The target is a DUF1491 family protein from Cohaesibacter.

Target sequence: MRLTSDLWVSAYLRRRNSAGKPSVLVRRGAKEAGAIFVRVDRLDGTHDLYEPASQLSYSEDNSRQGDRLFRRCLEAVSTFDIMDRLEKEAKFDSDFWVVETECADAGHDLMLADD

Starting nanobody, numbered sequentially along its chain: EVQLVESGGGVVQPGGSLRLSCAASGFTGSSLSSYWYRQAAGIERELIASINSRGRGEYVKSVKGRFTISRDNSENTMYLQMNSLRAEDTGLYYCAKTLGLGAGGILTEDSLKPYWGQGTLVTVSS

This is the structural model for those sequences.
């Protein structure tokens, strides 16, 4: 069975911080099934935002393992662009999670959906 | 327990300057992004400036060039230097801070709470 959102977030934050990649919870969402967004500070003055991938992106294998897949919806944008996007999300779904992590490269530890 | 305390607000005439401070105490984890928000009467809080762990500031268009966010090397205090103040800058100013968990940290219900200050009032009037 797939991890609840709160457990997934807790595990992700623990893993990132234990690896020396400072990461924090920015927004608490619904415990069981709140959507999880991850903002990545690229440390060059820009940020990426990752959103949950659509259910159509899942294969039988990654669904069976309880994986959560992500898609980058914003690339190399400002903090204000990130906040504008999340504010729009809140108008439709106020129960989502936001996690912030630092990464100068693609080492964000998210499983990505195929393009 | 992490506490954030804003100070430095006051009454100032248009064109004037103020320097706000945000002191953090009880901080035990890594410091990541810190923020200044403001709230005018009848409006929701607005993010106006942020500073990342490397000291890089970002600003909303309405304050860029007039406001400067900074912090000391310890990351225990951050500042907002406000120059060329305008009447529309009137409002309650809050700092907010995101904190990283230390190595091996475990989230609890308490660690999921946002860290906000109580705010400091800035009034710009002639």
């Amino acid at each position: 069975m797939r991890l609840t959102s709160d457990l997934w977030v807790s595990a992700y934050l623990r893993r990132r911080n234990s690896a020396g990649k400072p990461s924090v919870l920015v927004r608490r969402g619904a415990k069981e099934a709140g959507a999880i967004f991850v903002r990545v500070d690229r440390l060059d003055g820009t940020h990426d935002l990752y959103e949950p991938a659509s259910q159509l992106s899942y294969s039988e294998d990654n669904s069976r393992q309880g994986d959560r897949l992500f898609r980058r919806c914003l690339e190399a944008v400002s903090t204000f662009d990130i906040m504008d996007r999340l504010e729009k999300e809140a108008k439709f779904d106020s129960d989502f999670w936001v996690v912030e992590t630092e990464c100068a490269d693609a080492g964000h530890d998210l499983m990505l959906a195929d393009d | 327990e992490v506490q954030l305390v804003e100070s430095g607000g006051g009454v100032v005439q248009p064109g004037g300057s103020l320097r706000l401070s945000c002191a953090a105490s009880g901080f035990t984890g890594s410091s990541l992004s810190s923020y200044w928000y403001r709230q005018a009467a009848g409006i929701e809080r607005e993010l106006i400036a942020s500073i990342n762990s490397r000291g890089r500031g970002e600003y909303v268009k309405s304050v860029k060039g007039r406001f400067t966010i900074s912090r000391d090397n310890s990351e225990n205090t951050m500042y907002l230097q406000m120059n060329s103040l305008r009447a529309e800058d009137t409002g309650l100013y809050y700092c907010a801070k995101t904190l990283g968990l230390g190595a091996g940290g475990i989230l609890t219900e308490d660690s999921l709470k946002p860290y906000w200050g109580q705010g400091t009032l800035v009034t710009v009037s002639s």

All structures and binding outcomes here are computed rather than measured.

## Variant 1: positions 32, 50 and 102

Problem: How would binding shift if the starting nanobody, our first template, took on p.Leu32Gly/p.Ser50Thr/p.Gly102His?

Solution: It is predicted to weaken, so the template stays. Binder Leu32, in CDR1, rests against target Pro22, Ser23, Val24 and Glu102, while binder Ser50 only grazes target Thr79 and binder Gly102 has no lasting contact. The variant cannot be placed reliably on the target. Losing the leucine's packing is a plausible cause, though the edits are not separated.

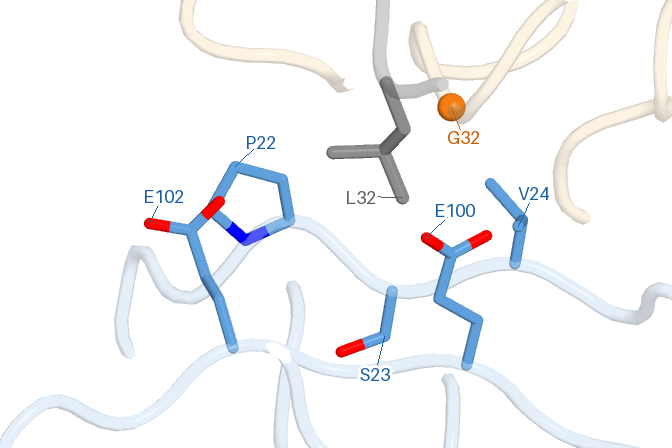
The p.Leu32Gly edit, old side chain gray and new orange, with target Pro22, Ser23, Val24, Glu100 and Glu102 in blue. Here and below, any dashes link polar atoms that lie close in one sampled model; the text counts only contacts that most of the models share.

## Variant 2: position 56

Problem: True or false: relative to the template, p.Arg56Val would favor binding.

Solution: True, as modelled. In CDR2, Arg56 lies against target loop residues Asp44 and Gly45; valine only brushes these and Leu43. Binder Asn52 gains a hydrogen bond to the target's Leu43 backbone, and binder Glu58 now packs against target Gly45. The shorter side chain may let its neighbors settle closer. Val56 joins the template.

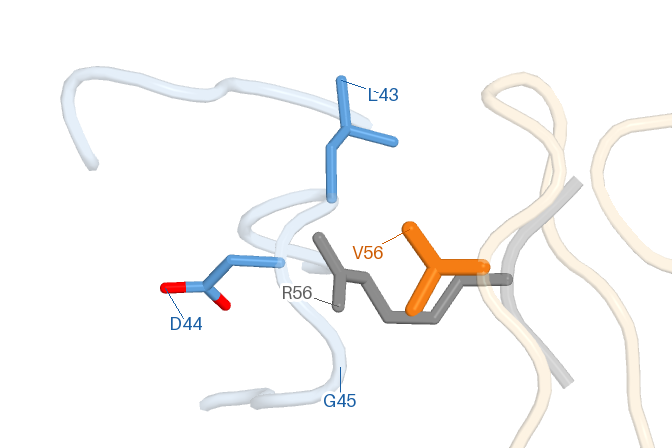
The p.Arg56Val edit with target Leu43, Asp44 and Gly45.

## Variant 3: position 58

Problem: Any binding penalty from p.Glu58Lys?

Solution: Yes, a large predicted penalty, and the edit is dropped. Glu58, in CDR2, packs against target Gly45 and Thr79 and hydrogen-bonds to His47 and to both the side chain and backbone of Thr79. Lysine reverses the charge and cannot accept those bonds, which may be why no dependable binding arrangement emerges.

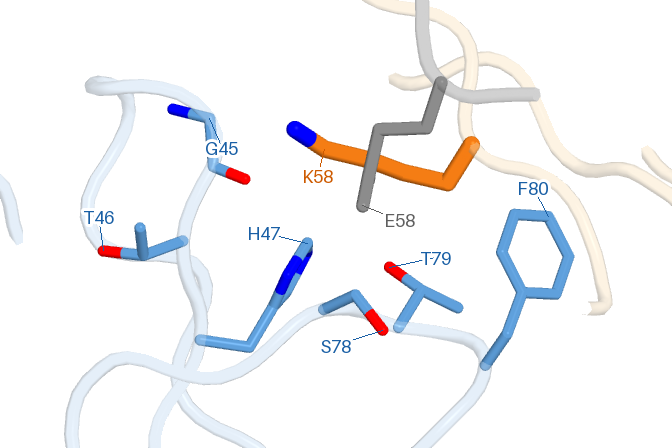
The p.Glu58Lys edit with target Gly45, His47 and Thr79.

## Variant 4: position 32

Problem: How would binding shift if the template took on p.Leu32Tyr?

Solution: It is expected to weaken sharply, so Leu32 stays. This leucine nestles among target Pro22, Ser23, Val24, Glu100 and Glu102, and with tyrosine the binder's placement becomes uncertain. The site probably suits a compact, branched side chain better than a long, rigid aromatic one.

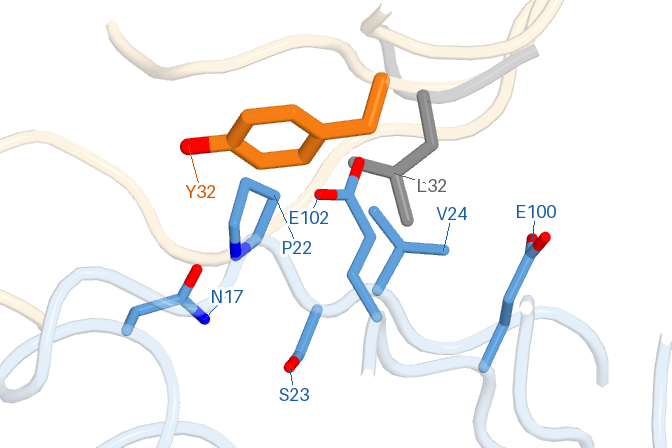
The p.Leu32Tyr edit with target Asn17, Pro22, Ser23, Val24, Glu100 and Glu102.

## Variant 5: positions 32, 50 and 59

Problem: True or false: p.Leu32Asp/p.Ser50Gly/p.Tyr59Asp would improve on the template's binding.

Solution: False; binding is predicted to suffer greatly, and no edit is kept. In the template, Ser50 and Tyr59 lightly touch target Thr79 and Phe80, respectively. The variant yields no trustworthy complex. Aspartate at 32 would replace hydrophobic packing with a negative charge near target Glu100 and Glu102, a likely liability, but the other edits may contribute.

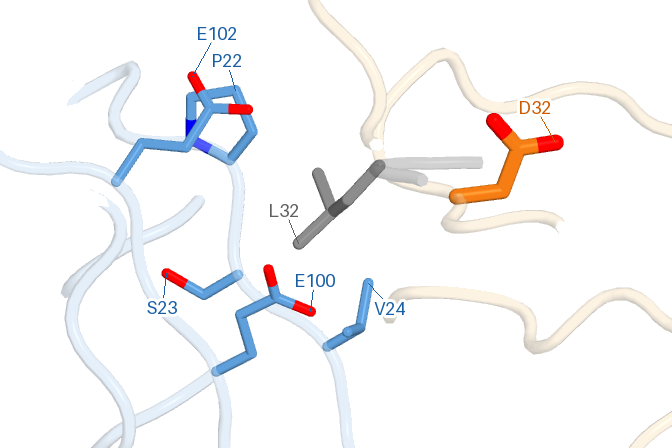
The p.Leu32Asp edit with target Pro22, Ser23, Val24, Glu100 and Glu102.

## Variant 6: positions 31, 58 and 100

Problem: Any binding penalty from p.Ser31Thr/p.Glu58Asp/p.Gly100Val?

Solution: Yes, a penalty is computed, and the template stands. Binder Thr31 picks up a faint contact with target Glu102, and binder position 100 trades light contact with target Ser23 and Val24 for packing against Pro22. Binder Asp58 leans on target Phe80 but makes none of glutamate's hydrogen bonds. It keeps the charge yet may be too short, although this variant does not isolate it.

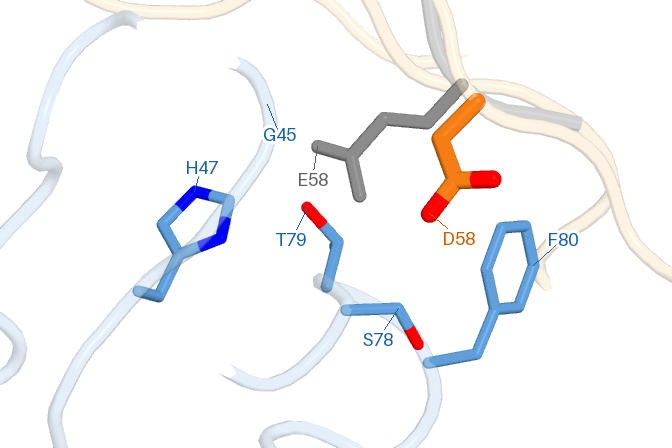
The p.Glu58Asp edit with target His47, Thr79 and Phe80.

## Variant 7: position 58

Problem: What would p.Glu58His do to binding?

Solution: It would weaken it greatly, according to the prediction, and is set aside. The binder no longer finds a convincing position. Histidine can form hydrogen bonds, but its ring probably cannot reproduce the way a flexible glutamate bridges target His47 and Thr79.

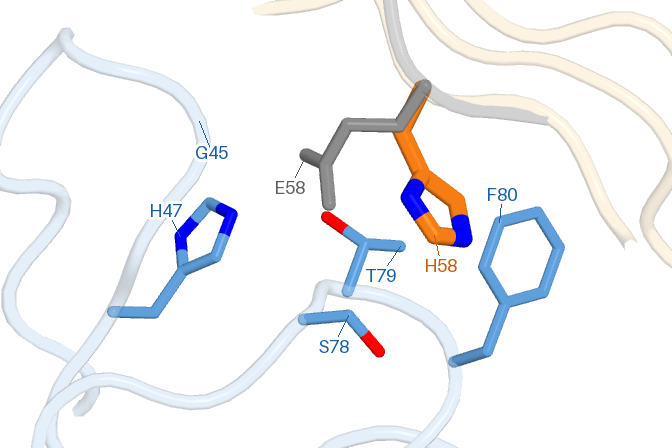
The p.Glu58His edit, overlaid on the template's pose, with target Gly45, His47 and Thr79.

## Variant 8: positions 50, 53 and 58

Problem: True or false: relative to the template, p.Ser50Leu/p.Ser53Tyr/p.Glu58His would favor binding.

Solution: False; modelled binding is strongly disfavored, and the template is unchanged. These CDR2 edits put bulk where Ser50 skims target Thr79 and where Ser53 hydrogen-bonds to target Glu102. The new contacts cannot be read with confidence. Since His58 alone carries a large predicted cost, this result says little about either serine.

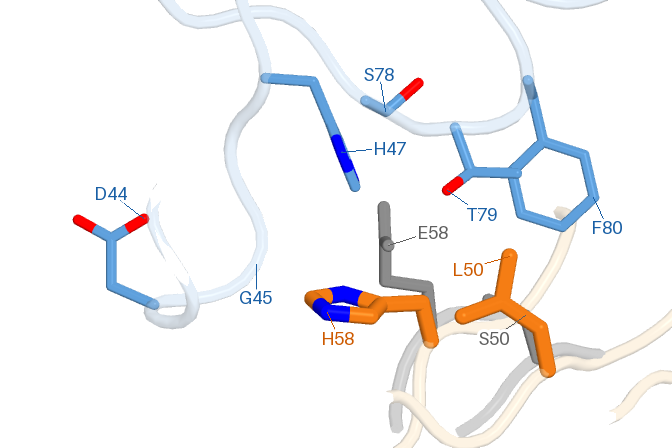
The p.Ser50Leu/p.Glu58His edits, overlaid on the template's pose, with target Asp44, Gly45, His47 and Thr79.

## Variant 9: position 50

Problem: Does p.Ser50Asp carry a binding penalty?

Solution: Yes, a heavy one in the model, so Ser50 remains. The serine hardly meets target Thr79, yet aspartate leaves the complex poorly defined. So slight a contact does not explain the loss; perhaps a larger, charged group cannot be accommodated this close to the interface.

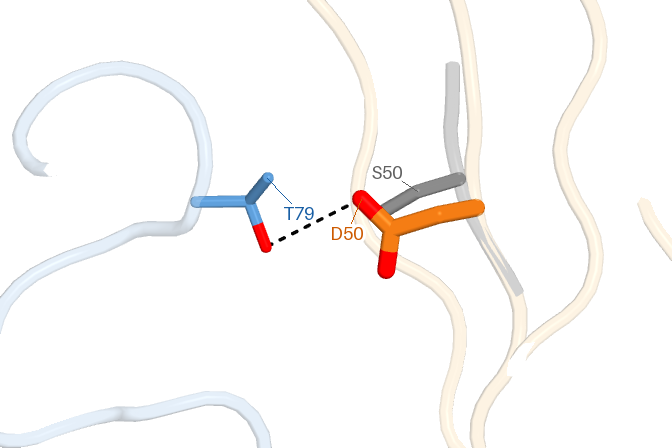
The p.Ser50Asp edit with target Thr79.

## Variant 10: position 59

Problem: How would binding shift if the binder took on p.Tyr59Phe?

Solution: It is predicted to stay about the same, and the template keeps Tyr59. Either ring at this CDR2 position makes only glancing contact with target Phe80, suggesting that tyrosine's hydroxyl adds little.

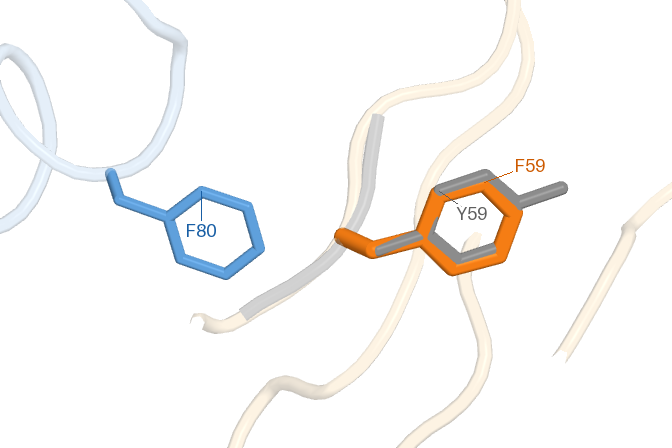
The p.Tyr59Phe edit with target Phe80.

## Variant 11: position 58

Problem: True or false: p.Glu58Asn would favor binding over the template.

Solution: False; predicted binding falls steeply, and Glu58 is retained. The asparagine variant has no well-defined fit to the target. Though polar, asparagine is shorter than glutamate and uncharged. Together with lysine, aspartate and histidine, it suggests that bonding to target His47 and Thr79 takes both a carboxylate and enough reach.

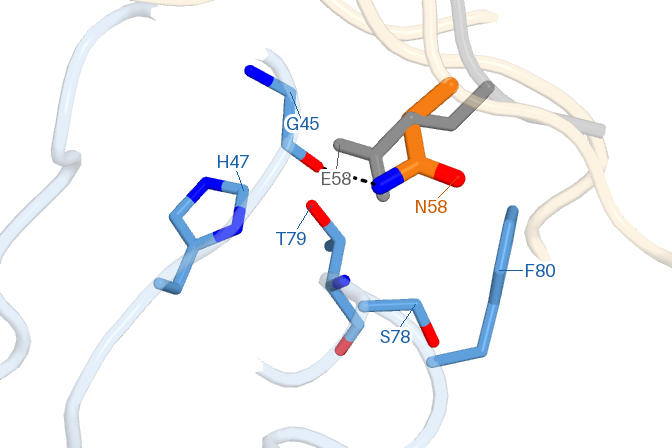
The p.Glu58Asn edit with target Gly45, His47 and Thr79.

## Variant 12: position 112

Problem: Any binding penalty from p.Leu112Gly?

Solution: None; it brings a large predicted bonus. Leu112, in CDR3, packs against target Leu25 and Arg28, whereas glycine merely skims the stretch from Leu25 to Arg28. Elsewhere, binder Gly100 gains a backbone-to-backbone hydrogen bond with target Leu25, binder Leu101 packs against target Val24, and the backbone of binder Thr108 bonds to target Arg28. Binder Asn52 loses its bond to target Leu43. Less bulk and more backbone freedom may let CDR3 lie closer along the target's strand. Gly112 enters the template.

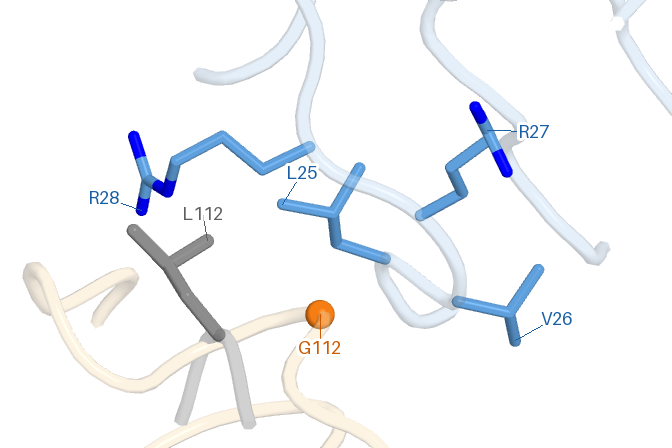
The p.Leu112Gly edit with target Leu25, Val26, Arg27 and Arg28.

## Variant 13: positions 29, 31 and 98

Problem: How would binding shift with p.Gly29Leu/p.Ser31Val/p.Thr98Tyr?

Solution: It is predicted to strengthen, and all three edits join the template. In CDR3, Tyr98 covers target Val24 and Val26, where threonine meets only Val26. In CDR1, Val31 packs against target Pro22, where serine just brushes Val24; position 29 has no stable contact either way. Binder Leu47 gains packing with target Met83, and binder Asn52 packs against target Leu43 and bonds to its backbone again.

In exchange, target Glu100 loses binder Leu32's packing and Ser33's hydrogen bond, and binder Tyr35 leaves target Met83. Broader hydrophobic coverage may outweigh these losses, but no single edit can be credited.

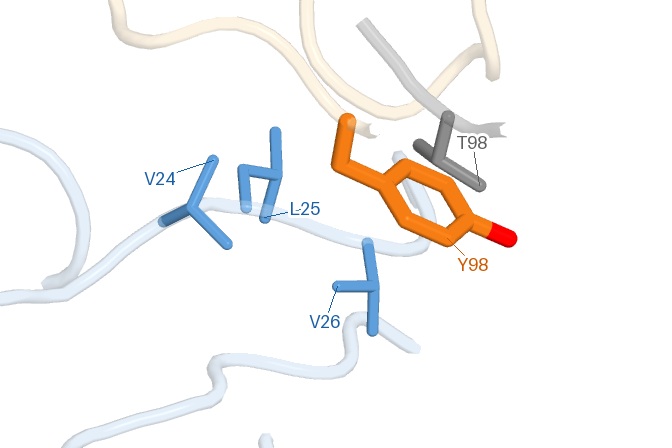
The p.Thr98Tyr edit with target Val24, Leu25 and Val26.

## Variant 14: position 111

Problem: True or false: relative to the template, p.Ser111Gln would favor binding.

Solution: False; computed binding is essentially unaffected, and Ser111 stays. This CDR3 serine grazes target Leu25 and Arg28. Glutamine packs against Leu25 and bonds through its backbone to Arg28, while binder Gly105 gains a backbone hydrogen bond to target Arg14. The contacts do not explain why no benefit follows.

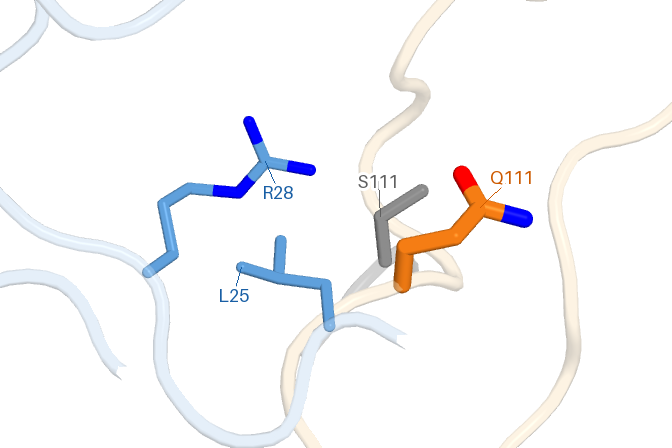
The p.Ser111Gln edit with target Leu25 and Arg28.

## Variant 15: positions 104, 108 and 109

Problem: Any binding penalty from p.Gly104Ser/p.Thr108Gly/p.Glu109Ala?

Solution: None is predicted, and no bonus either, so these CDR3 edits are not kept. Position 104 stays in faint contact with target Arg14, and Ala109 loses glutamate's marginal contact with target Arg28. Binder Gly108 preserves the backbone hydrogen bond to Arg28, which suggests that threonine's side chain is not needed for it.

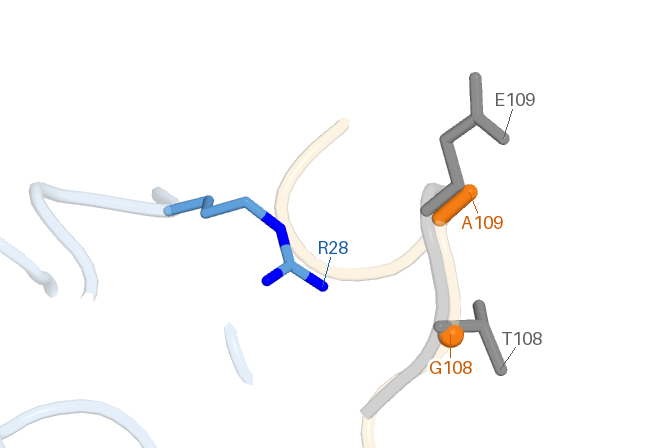
The p.Thr108Gly/p.Glu109Ala edits with target Arg28.

## What the target wants

The best design in the series is variant 13, which carries p.Gly29Leu/p.Ser31Val/p.Arg56Val/p.Thr98Tyr/p.Leu112Gly and is predicted to bind far better than the start, with a confidently modelled interface.

Its sequence: EVQLVESGGGVVQPGGSLRLSCAASGFTLSVLSSYWYRQAAGIERELIASINSRGVGEYVKSVKGRFTISRDNSENTMYLQMNSLRAEDTGLYYCAKYLGLGAGGILTEDSGKPYWGQGTLVTVSS

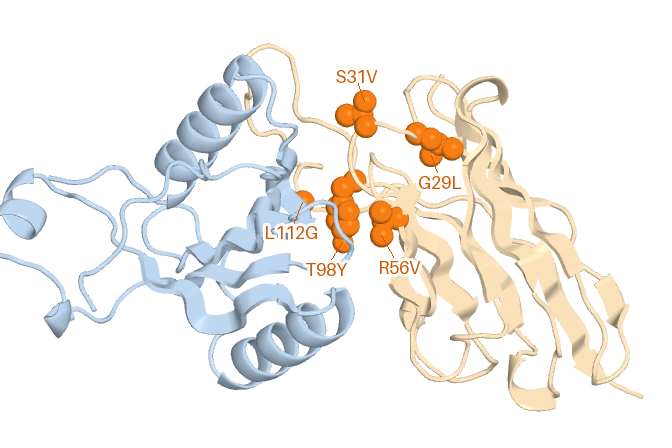
The whole final complex, target pale blue and binder pale orange, with side chains that differ from the start as orange spheres.

The predictions favor glutamate at binder position 58, bridging target His47 and Thr79, and leucine at 32, against target Pro22 to Val24. Binder Val31 and Tyr98, favored as part of a set, extend that hydrophobic cover across target Pro22, Val24 and Val26. Smaller residues are preferred at binder 56 and especially 112, where valine and glycine appear to let neighbors form hydrogen bonds.

Other modelled contacts are not tested individually. Binder Tyr35 and Ser53 offer hydroxyls to target Glu100 and Glu102, binder Leu47 and Val60 cover target Phe80, and binder Leu107 lies against target Asp6, Val9, Ser10 and Trp97.

The predictions argue against replacing binder Glu58, against tyrosine at 32 (and less certainly glycine or aspartate), and against aspartate at 50. Phenylalanine at 59 and the edits tried at 104, 108, 109 and 111 are tolerated but bring no expected gain.